The surface this nanobody covers on its target, a DUF86 domain-containing protein, is mostly helical and brings together residues from both ends of the chain, mixing hydrophobic side chains with charged ones. All structures and outcomes here are computed, so each gain or loss in binding is a prediction rather than a measurement.

Target sequence: MKDEVLSKLEKLQEYLRILRNYRSHSLEDLKKDVTLRGAVERYLEVSIECCLDIGEMIISWERARKPETYREVIEILGEIGVLPGDFADKFAPAAGFRNILVHMYAEIDVERVYLYLQRDLEDIEKFAVFVARYLEELAD

Starting nanobody: DVQLQASGGGSVQAGGSLRLSCVASQNNVFRLIAGWYRQVPGSQRERVALIVGGLAMYAGSVEGRFTISRDNAKNSIYLQMNNLKPEDSAVYYCRAYSGGDYWGQGTQVTVSS

Structure prediction before any mutation:
Amino acid sequence: MKDEVLSKLEKLQEYLRILRNYRSHSLEDLKKDVTLRGAVERYLEVSIECCLDIGEMIISWERARKPETYREVIEILGEIGVLPGDFADKFAPAAGFRNILVHMYAEIDVERVYLYLQRDLEDIEKFAVFVARYLEELAD
Amino acid sequence: DVQLQASGGGSVQAGGSLRLSCVASQNNVFRLIAGWYRQVPGSQRERVALIVGGLAMYAGSVEGRFTISRDNAKNSIYLQMNNLKPEDSAVYYCRAYSGGDYWGQGTQVTVSS
Repeated sequence: MKDEVLSKLEKLQEYLRILRNYRSHSLEDLKKDVTLRGAVERYLEVSIECCLDIGEMIISWERARKPETYREVIEILGEIGVLPGDFADKFAPAAGFRNILVHMYAEIDVERVYLYLQRDLEDIEKFAVFVARYLEELAD
Repeated sequence: DVQLQASGGGSVQAGGSLRLSCVASQNNVFRLIAGWYRQVPGSQRERVALIVGGLAMYAGSVEGRFTISRDNAKNSIYLQMNNLKPEDSAVYYCRAYSGGDYWGQGTQVTVSS
């Protein structure tokens, strides 16, 4: 578990670096450039999916209650103290955004994608920091 | 059998700088967790500067003064310590985790007023 989560955390840092480079683009750029929009959407999707995968591994390792939804993955991490409770509440909606990116690609609101790219990457970064602290302290 | 060799400690006056080095006997041992801890006699070992899953993290008491770095080609990590204070005096230990958990022998840092 620990080695696998550390490797996923490393991948998450790579995805975040790529997404930060895309922040230089305007909303109009995303509207008119299908290739650029597709790349941003894909990296947001895989970044949030990576957070959910990490969460499920930690929950299974801790033998906590089984999540019934992706939103619950984040909520349970707050319950077991891996995430601060107030942060878990703030971040839990990312599961809903990931579902939109995966299931509703033809109806994706480009403005919502743009705002997430510009304003909400910090939440993914904070998630990574809390997980890193948990893993550093975790006994083999 | 991974071995970590820490070096670069010494005596310095307050405000000075030191650079610690830690060399691993095998490749890729600093990939997952790598970092520096310190201990004064009679106290618990404390975190100083770590790289965990690619994230650099610092104790609040050293942030802005210390910088951790990693050189994969030399199988090494470093700790650049600037603006040293007497409370930074400790034995500094390097750590690597990559499937196993490994610690260096320590290097003494002494900062005089």

Numbering is sequential along each chain, with no antibody scheme. At the start, the binder's CDR1 and CDR3 loops meet the target's Lys2, Asp3, Leu6 and Glu10, while CDR2 lies mainly along Ala128 to Glu136. The binder's Tyr37, Arg47 and Arg95 converge on target Glu136. Each variant is built from and compared with the working design, the best one so far.

What happens with Val29→Ile/Tyr97→Glu?

The variant is expected to be a much weaker binder, and no reliable pose emerges. Val29 in CDR1 has no lasting target contact, but Tyr97 in CDR3 rests against the target's Lys2, Asp3 and Leu6 and hydrogen-bonds to Asp3. Glutamate may sit poorly between an acid and a hydrophobic side chain, though either change could contribute.

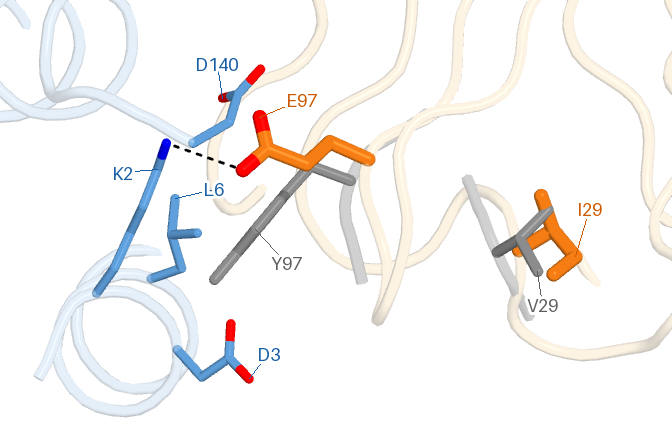
Val29→Ile/Tyr97→Glu near target Lys2, Asp3 and Leu6, with old side chains gray, new ones orange and target residues blue. Dashes in these pictures mark polar contacts in a single prediction; a bond that most other predictions lack is treated as absent in the text.

How does Arg95→Gly/Asp101→Asn in CDR3 fare?

It is expected to bind more weakly. The nanobody takes a different pose, with neither new residue in steady contact. Like-charge pairings with the target's Lys2 and Asp140 disappear, but so does Arg95's salt bridge to target Glu136, which may matter more.

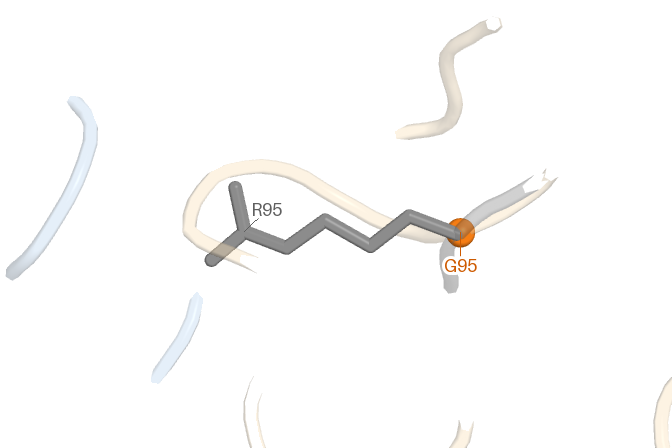
Arg95→Gly, with the old binder overlaid on the new pose and no target residue near enough to draw.

What about Met57→Asp/Tyr97→Leu?

A stronger binder is expected, and this becomes the working design. Met57 in CDR2 lay against the target's Ala132 and Arg133; aspartate touches Val129 and forms a salt bridge with Arg133. Leu97 gives up tyrosine's hydrogen bond to target Asp3, keeps Lys2 and Leu6, and reaches Leu135 and Glu136. As the pose shifts, binder Leu32 meets Leu9 and binder Ile33 moves from Leu6 to Ala132. Charge pairing and hydrophobic fit could both help, but their shares cannot be separated.

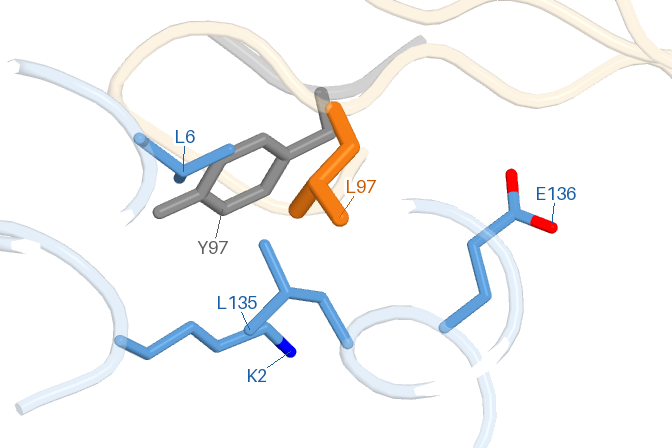
Tyr97→Leu beside target Lys2, Leu6, Leu135 and Glu136, with the old binder overlaid on the new pose.

Does Gly99→Ser in CDR3 make a difference?

The variant is expected to be a stronger binder and is carried forward. Glycine only grazes target Leu6 and serine has no steady contact, so the contacts do not explain the gain. Serine might restrict the loop's flexibility.

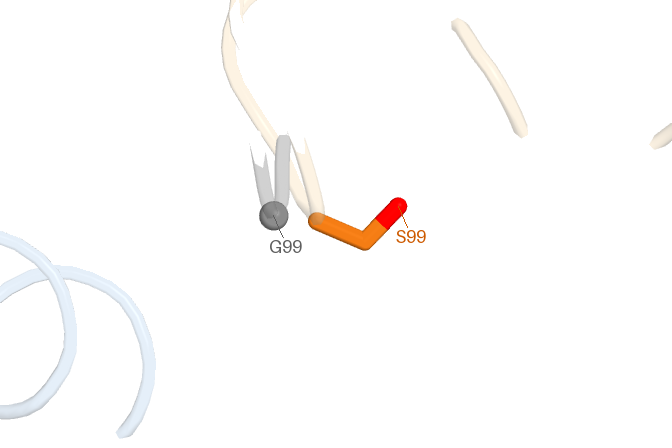
Gly99→Ser, with no target residue near enough to draw.

What comes of Leu32→Ile/Arg95→Lys?

Binding is expected to weaken. In CDR1, Ile32 keeps target Leu6 but trades Leu9 for Glu10 and a backbone hydrogen bond to Gln13. Lys95 forms a salt bridge with target Glu136 in place of arginine's hydrogen bond to that residue's backbone, while binder Arg47 loses its own bridge to Glu136. Similar side chains can still differ in shape and reach, which may matter at either position.

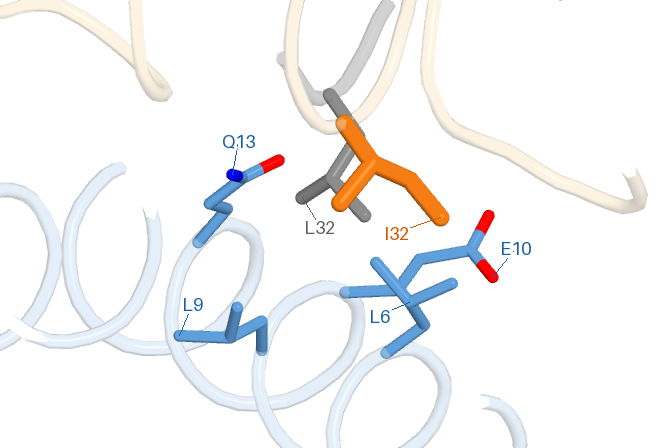
Leu32→Ile among target Leu6, Leu9, Glu10 and Gln13.

Where does Ile33→Arg/Leu50→Asn lead?

It leads to what is expected to be a much weaker binder, with no dependable pose. Ile33 in CDR1 sits on target Ala132, and Leu50 in CDR2 brushes Val129, Ala132, Arg133 and Glu136. Putting charged and polar groups over this partly hydrophobic patch is a plausible cause.

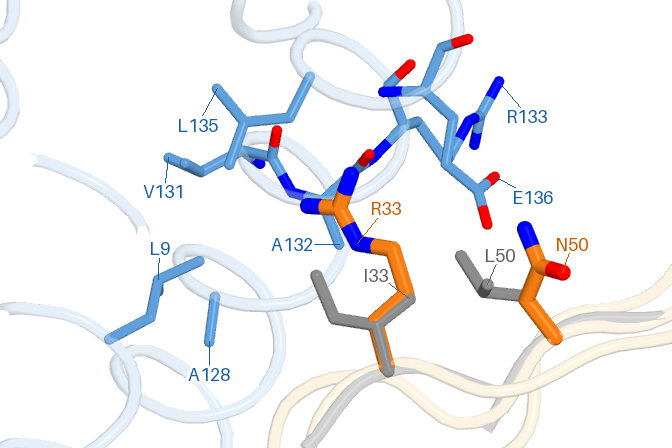
Ile33→Arg/Leu50→Asn near target Leu9, Ala132, Arg133 and Glu136.

What is the effect of Asp57→Glu?

This variant is expected to be a weaker binder. Both acids touch target Val129 and form a salt bridge with Arg133, so the contacts offer no explanation. The shorter aspartate may hold that pairing with better geometry or less flexibility.

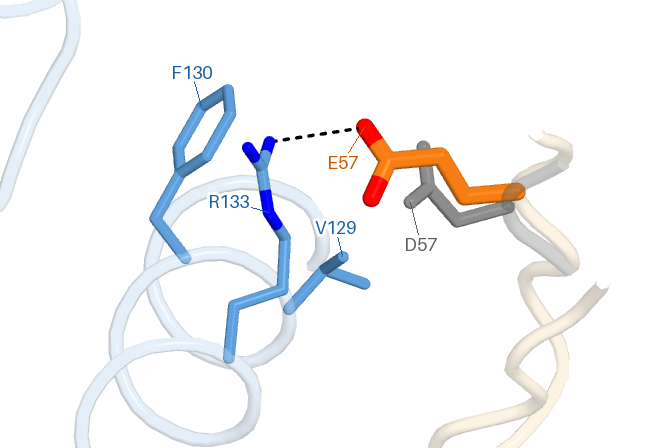
Asp57→Glu beside target Val129, Phe130 and Arg133.

And Leu97→Phe?

A weaker binder is the expectation. The ring keeps leucine's contacts with target Lys2 and Leu6 and adds Leu135, which leucine no longer touches in the working design. However, binder Asp101 loses a salt bridge it has formed with Lys2. The bulkier side chain may disturb its neighbors more than its extra contact repays.

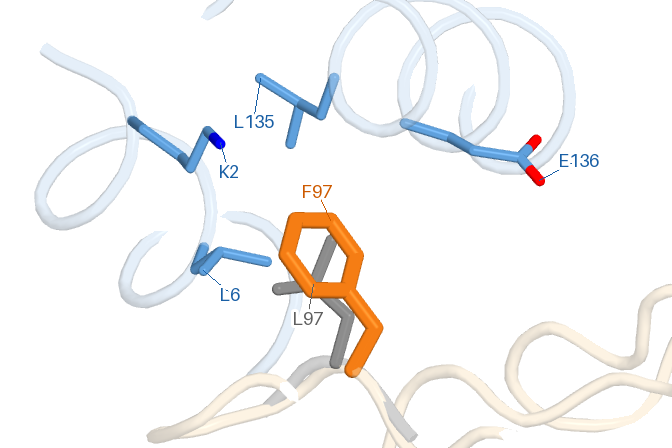
Leu97→Phe among target Lys2, Leu6, Leu135 and Glu136.

How does Arg31→His/Asp101→Ala compare?

Expected to be a stronger binder, it becomes the working design. In CDR1, His31 lies against target Glu10 and hydrogen-bonds to it, replacing a salt bridge. Ala101 gives up the bridge to target Lys2 but also removes a negative charge beside Asp140. Binder Arg95 now forms salt bridges with Glu136 and Asp140, while Arg47 loses its bridges to Glu136 and Glu137. Removing the acid may free Arg95 to pair with the target, though neither change is tested alone.

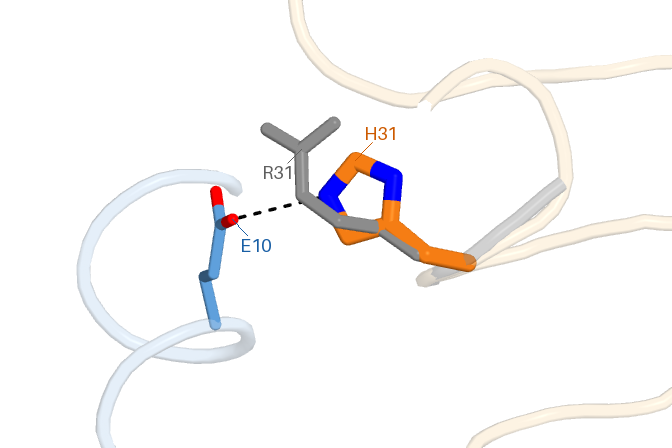
Arg31→His beside target Glu10.

What follows from Asp57→Arg/Ser98→Asp?

The expected result is a much weaker binder, for which no convincing pose is found. Arginine at 57 cannot replace the salt bridge to target Arg133 and would probably repel it. Ser98 in CDR3 only skims target Leu6, and a charge near that hydrophobic residue could add to the cost.

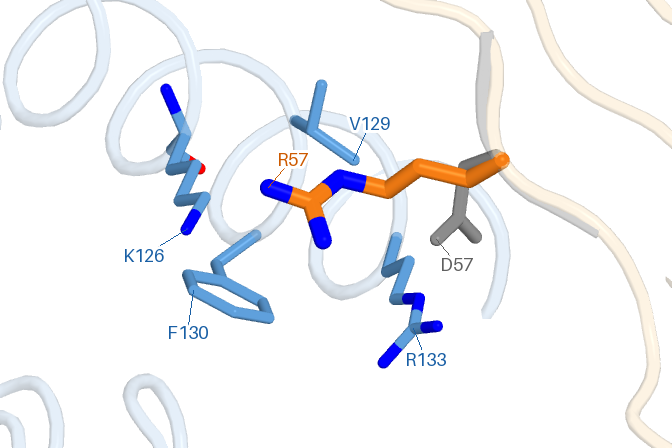
Asp57→Arg near target Lys126, Val129 and Arg133.

How does the design respond to Arg95→Phe/Ser98→Arg?

It is expected to bind far more weakly. Phe95 still lies against target Glu136 but cannot form salt bridges with it or Asp140, and Arg98 makes only glancing contact with Leu6 and Glu10. Binder Leu32 also loses Leu6, and Leu97 loses Lys2. The missing charge at 95 is a likely contributor.

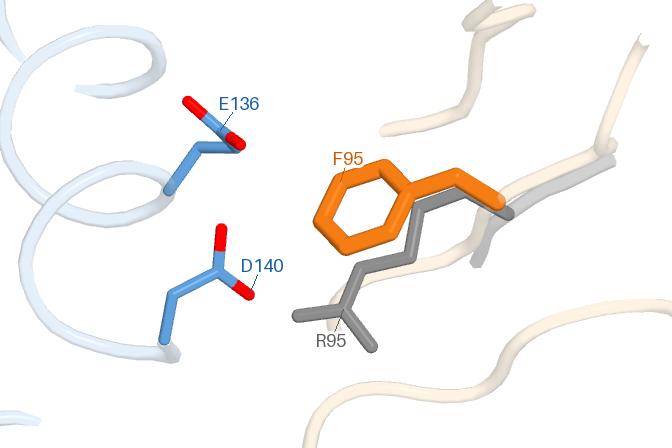
Arg95→Phe beside target Glu136 and Asp140.

What does Arg95→Met/Leu97→Ile do?

This too is expected to be a much weaker binder. Methionine is long and flexible like arginine, but it is neutral and hardly reaches target Glu136, so the salt bridges go. Ile97 keeps Leu6 and swaps Lys2 for Glu136. The lost charge pairing and isoleucine's different branching may both count.

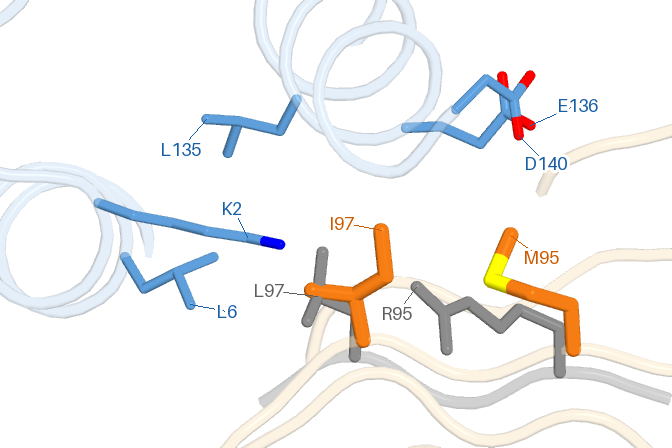
Arg95→Met/Leu97→Ile near target Lys2, Leu6, Glu136 and Asp140.

What if the changes are Leu55→Asp/Arg95→Asn?

Far weaker binding is expected, and the pose is uncertain. Leu55 in CDR2 covers the target's Glu125, Lys126 and Val129, where aspartate would offer less hydrophobic surface and bring an acid near Glu125. Asparagine at 95 is short and neutral, so both ends of the interface probably suffer.

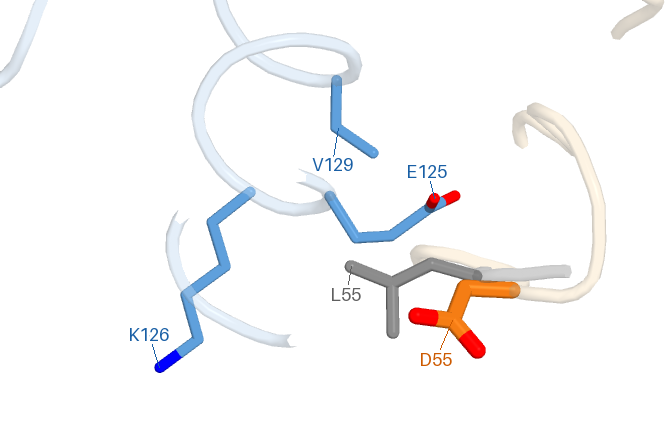
Leu55→Asp near target Glu125, Lys126 and Val129.

How does Val52→Ile/Asp57→Thr in CDR2 turn out?

The variant is expected to be a much weaker binder, again without a trustworthy pose. Val52 nestles against the target's Ala128, Val129 and Ala132, which may leave little room for a larger side chain. Threonine also lacks the charge needed for a salt bridge with target Arg133.

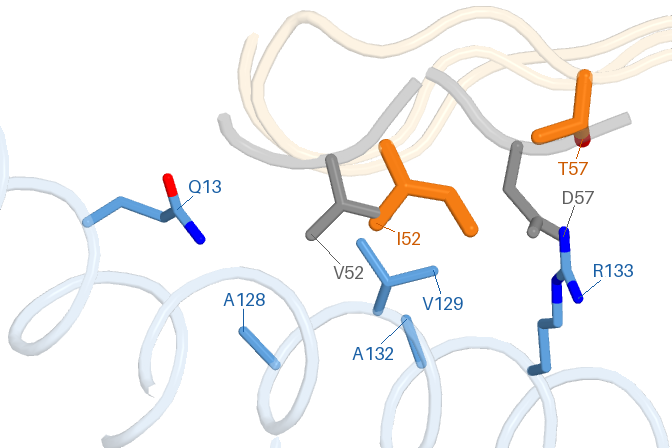
Val52→Ile/Asp57→Thr near target Ala128, Val129, Ala132 and Arg133.

What about Leu50→Ile/Leu55→Pro in the same loop?

A much weaker binder is expected. Ile50 adds target Ala132 and Glu136 to leucine's contact with Arg133, but Pro55 retains only Glu125, letting go of Lys126 and Val129. Binder Leu97 loses Lys2 as well. The lost coverage, or proline's constraint on the backbone, may outweigh the new contacts.

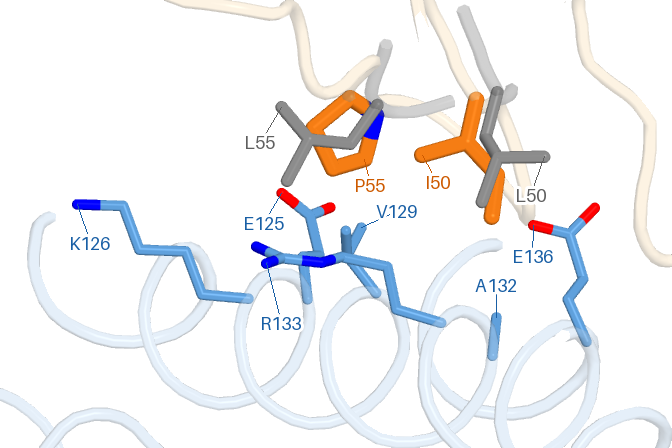
Leu50→Ile/Leu55→Pro along target Glu125, Lys126, Val129, Ala132 and Arg133.

What results from Leu32→Trp/Leu97→Lys?

Binding is expected to be much weaker. Trp32 keeps target Leu6 but loses Leu9, and Lys97 leaves Lys2 and Leu6 to hydrogen-bond with the backbone of Leu135, Glu136 and Leu138. The pose shifts, breaking binder His31's hydrogen bond to Glu10 and pulling Ile33 off Ala132. The new polar contacts apparently do not make up for the disturbed hydrophobic fit.

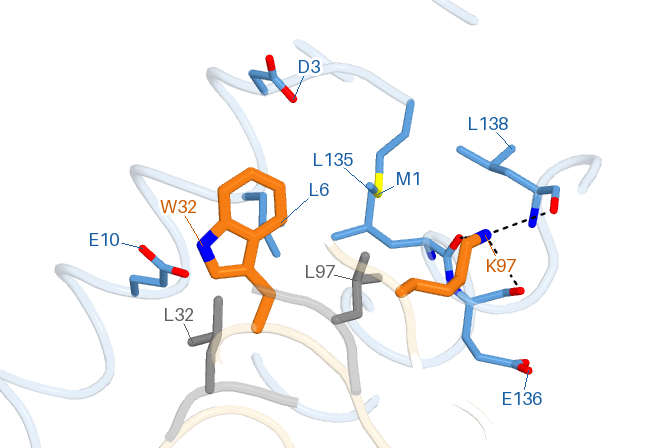
Leu32→Trp/Leu97→Lys near target Leu6, Glu10, Leu135, Glu136 and Leu138.

The best design overall carries Arg31→His/Met57→Asp/Tyr97→Leu/Gly99→Ser/Asp101→Ala. It is expected to be a much stronger binder than the starting nanobody, and its interface is predicted with confidence.

Final nanobody: DVQLQASGGGSVQAGGSLRLSCVASQNNVFHLIAGWYRQVPGSQRERVALIVGGLADYAGSVEGRFTISRDNAKNSIYLQMNNLKPEDSAVYYCRALSSGAYWGQGTQVTVSS

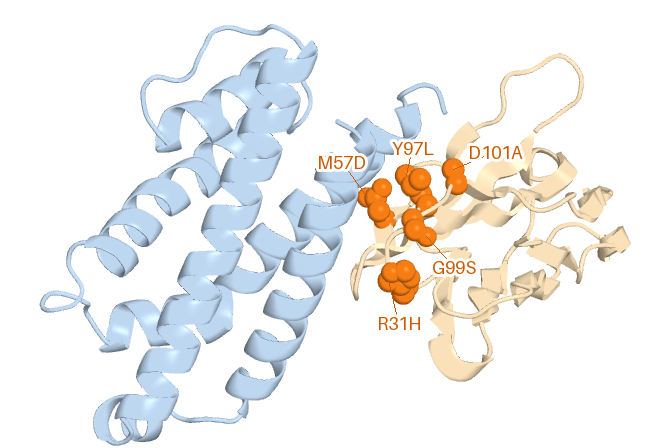
The final complex, with the target pale blue, the binder pale orange and side chains that differ from the start as orange spheres.

What, then, does this target want from a binder?

The predictions favor a center of modestly sized hydrophobic side chains: binder Leu32 and Leu97 around target Leu6, Ile33 on Ala132, and Val52 and Leu55 along the helix around Val129. Around that center, they favor the short acid Asp57 opposite target Arg133, and Arg95 opposite Glu136 and Asp140, with binder Tyr37 also hydrogen-bonding to Glu136. Histidine at 31 facing Glu10 and alanine at 101 near Asp140 are favored as a pair, and serine is preferred to glycine at 99 without a contact to explain why.

The predictions argue against charges or bulky rings in the hydrophobic center, against lengthening, neutralizing or reversing the acid at 57, and against replacing Arg95, even with lysine. Only the preferences for Asp57 over glutamate, Leu97 over phenylalanine and Ser99 over glycine rest on single changes; the rest are inferred from paired changes and modelled contacts.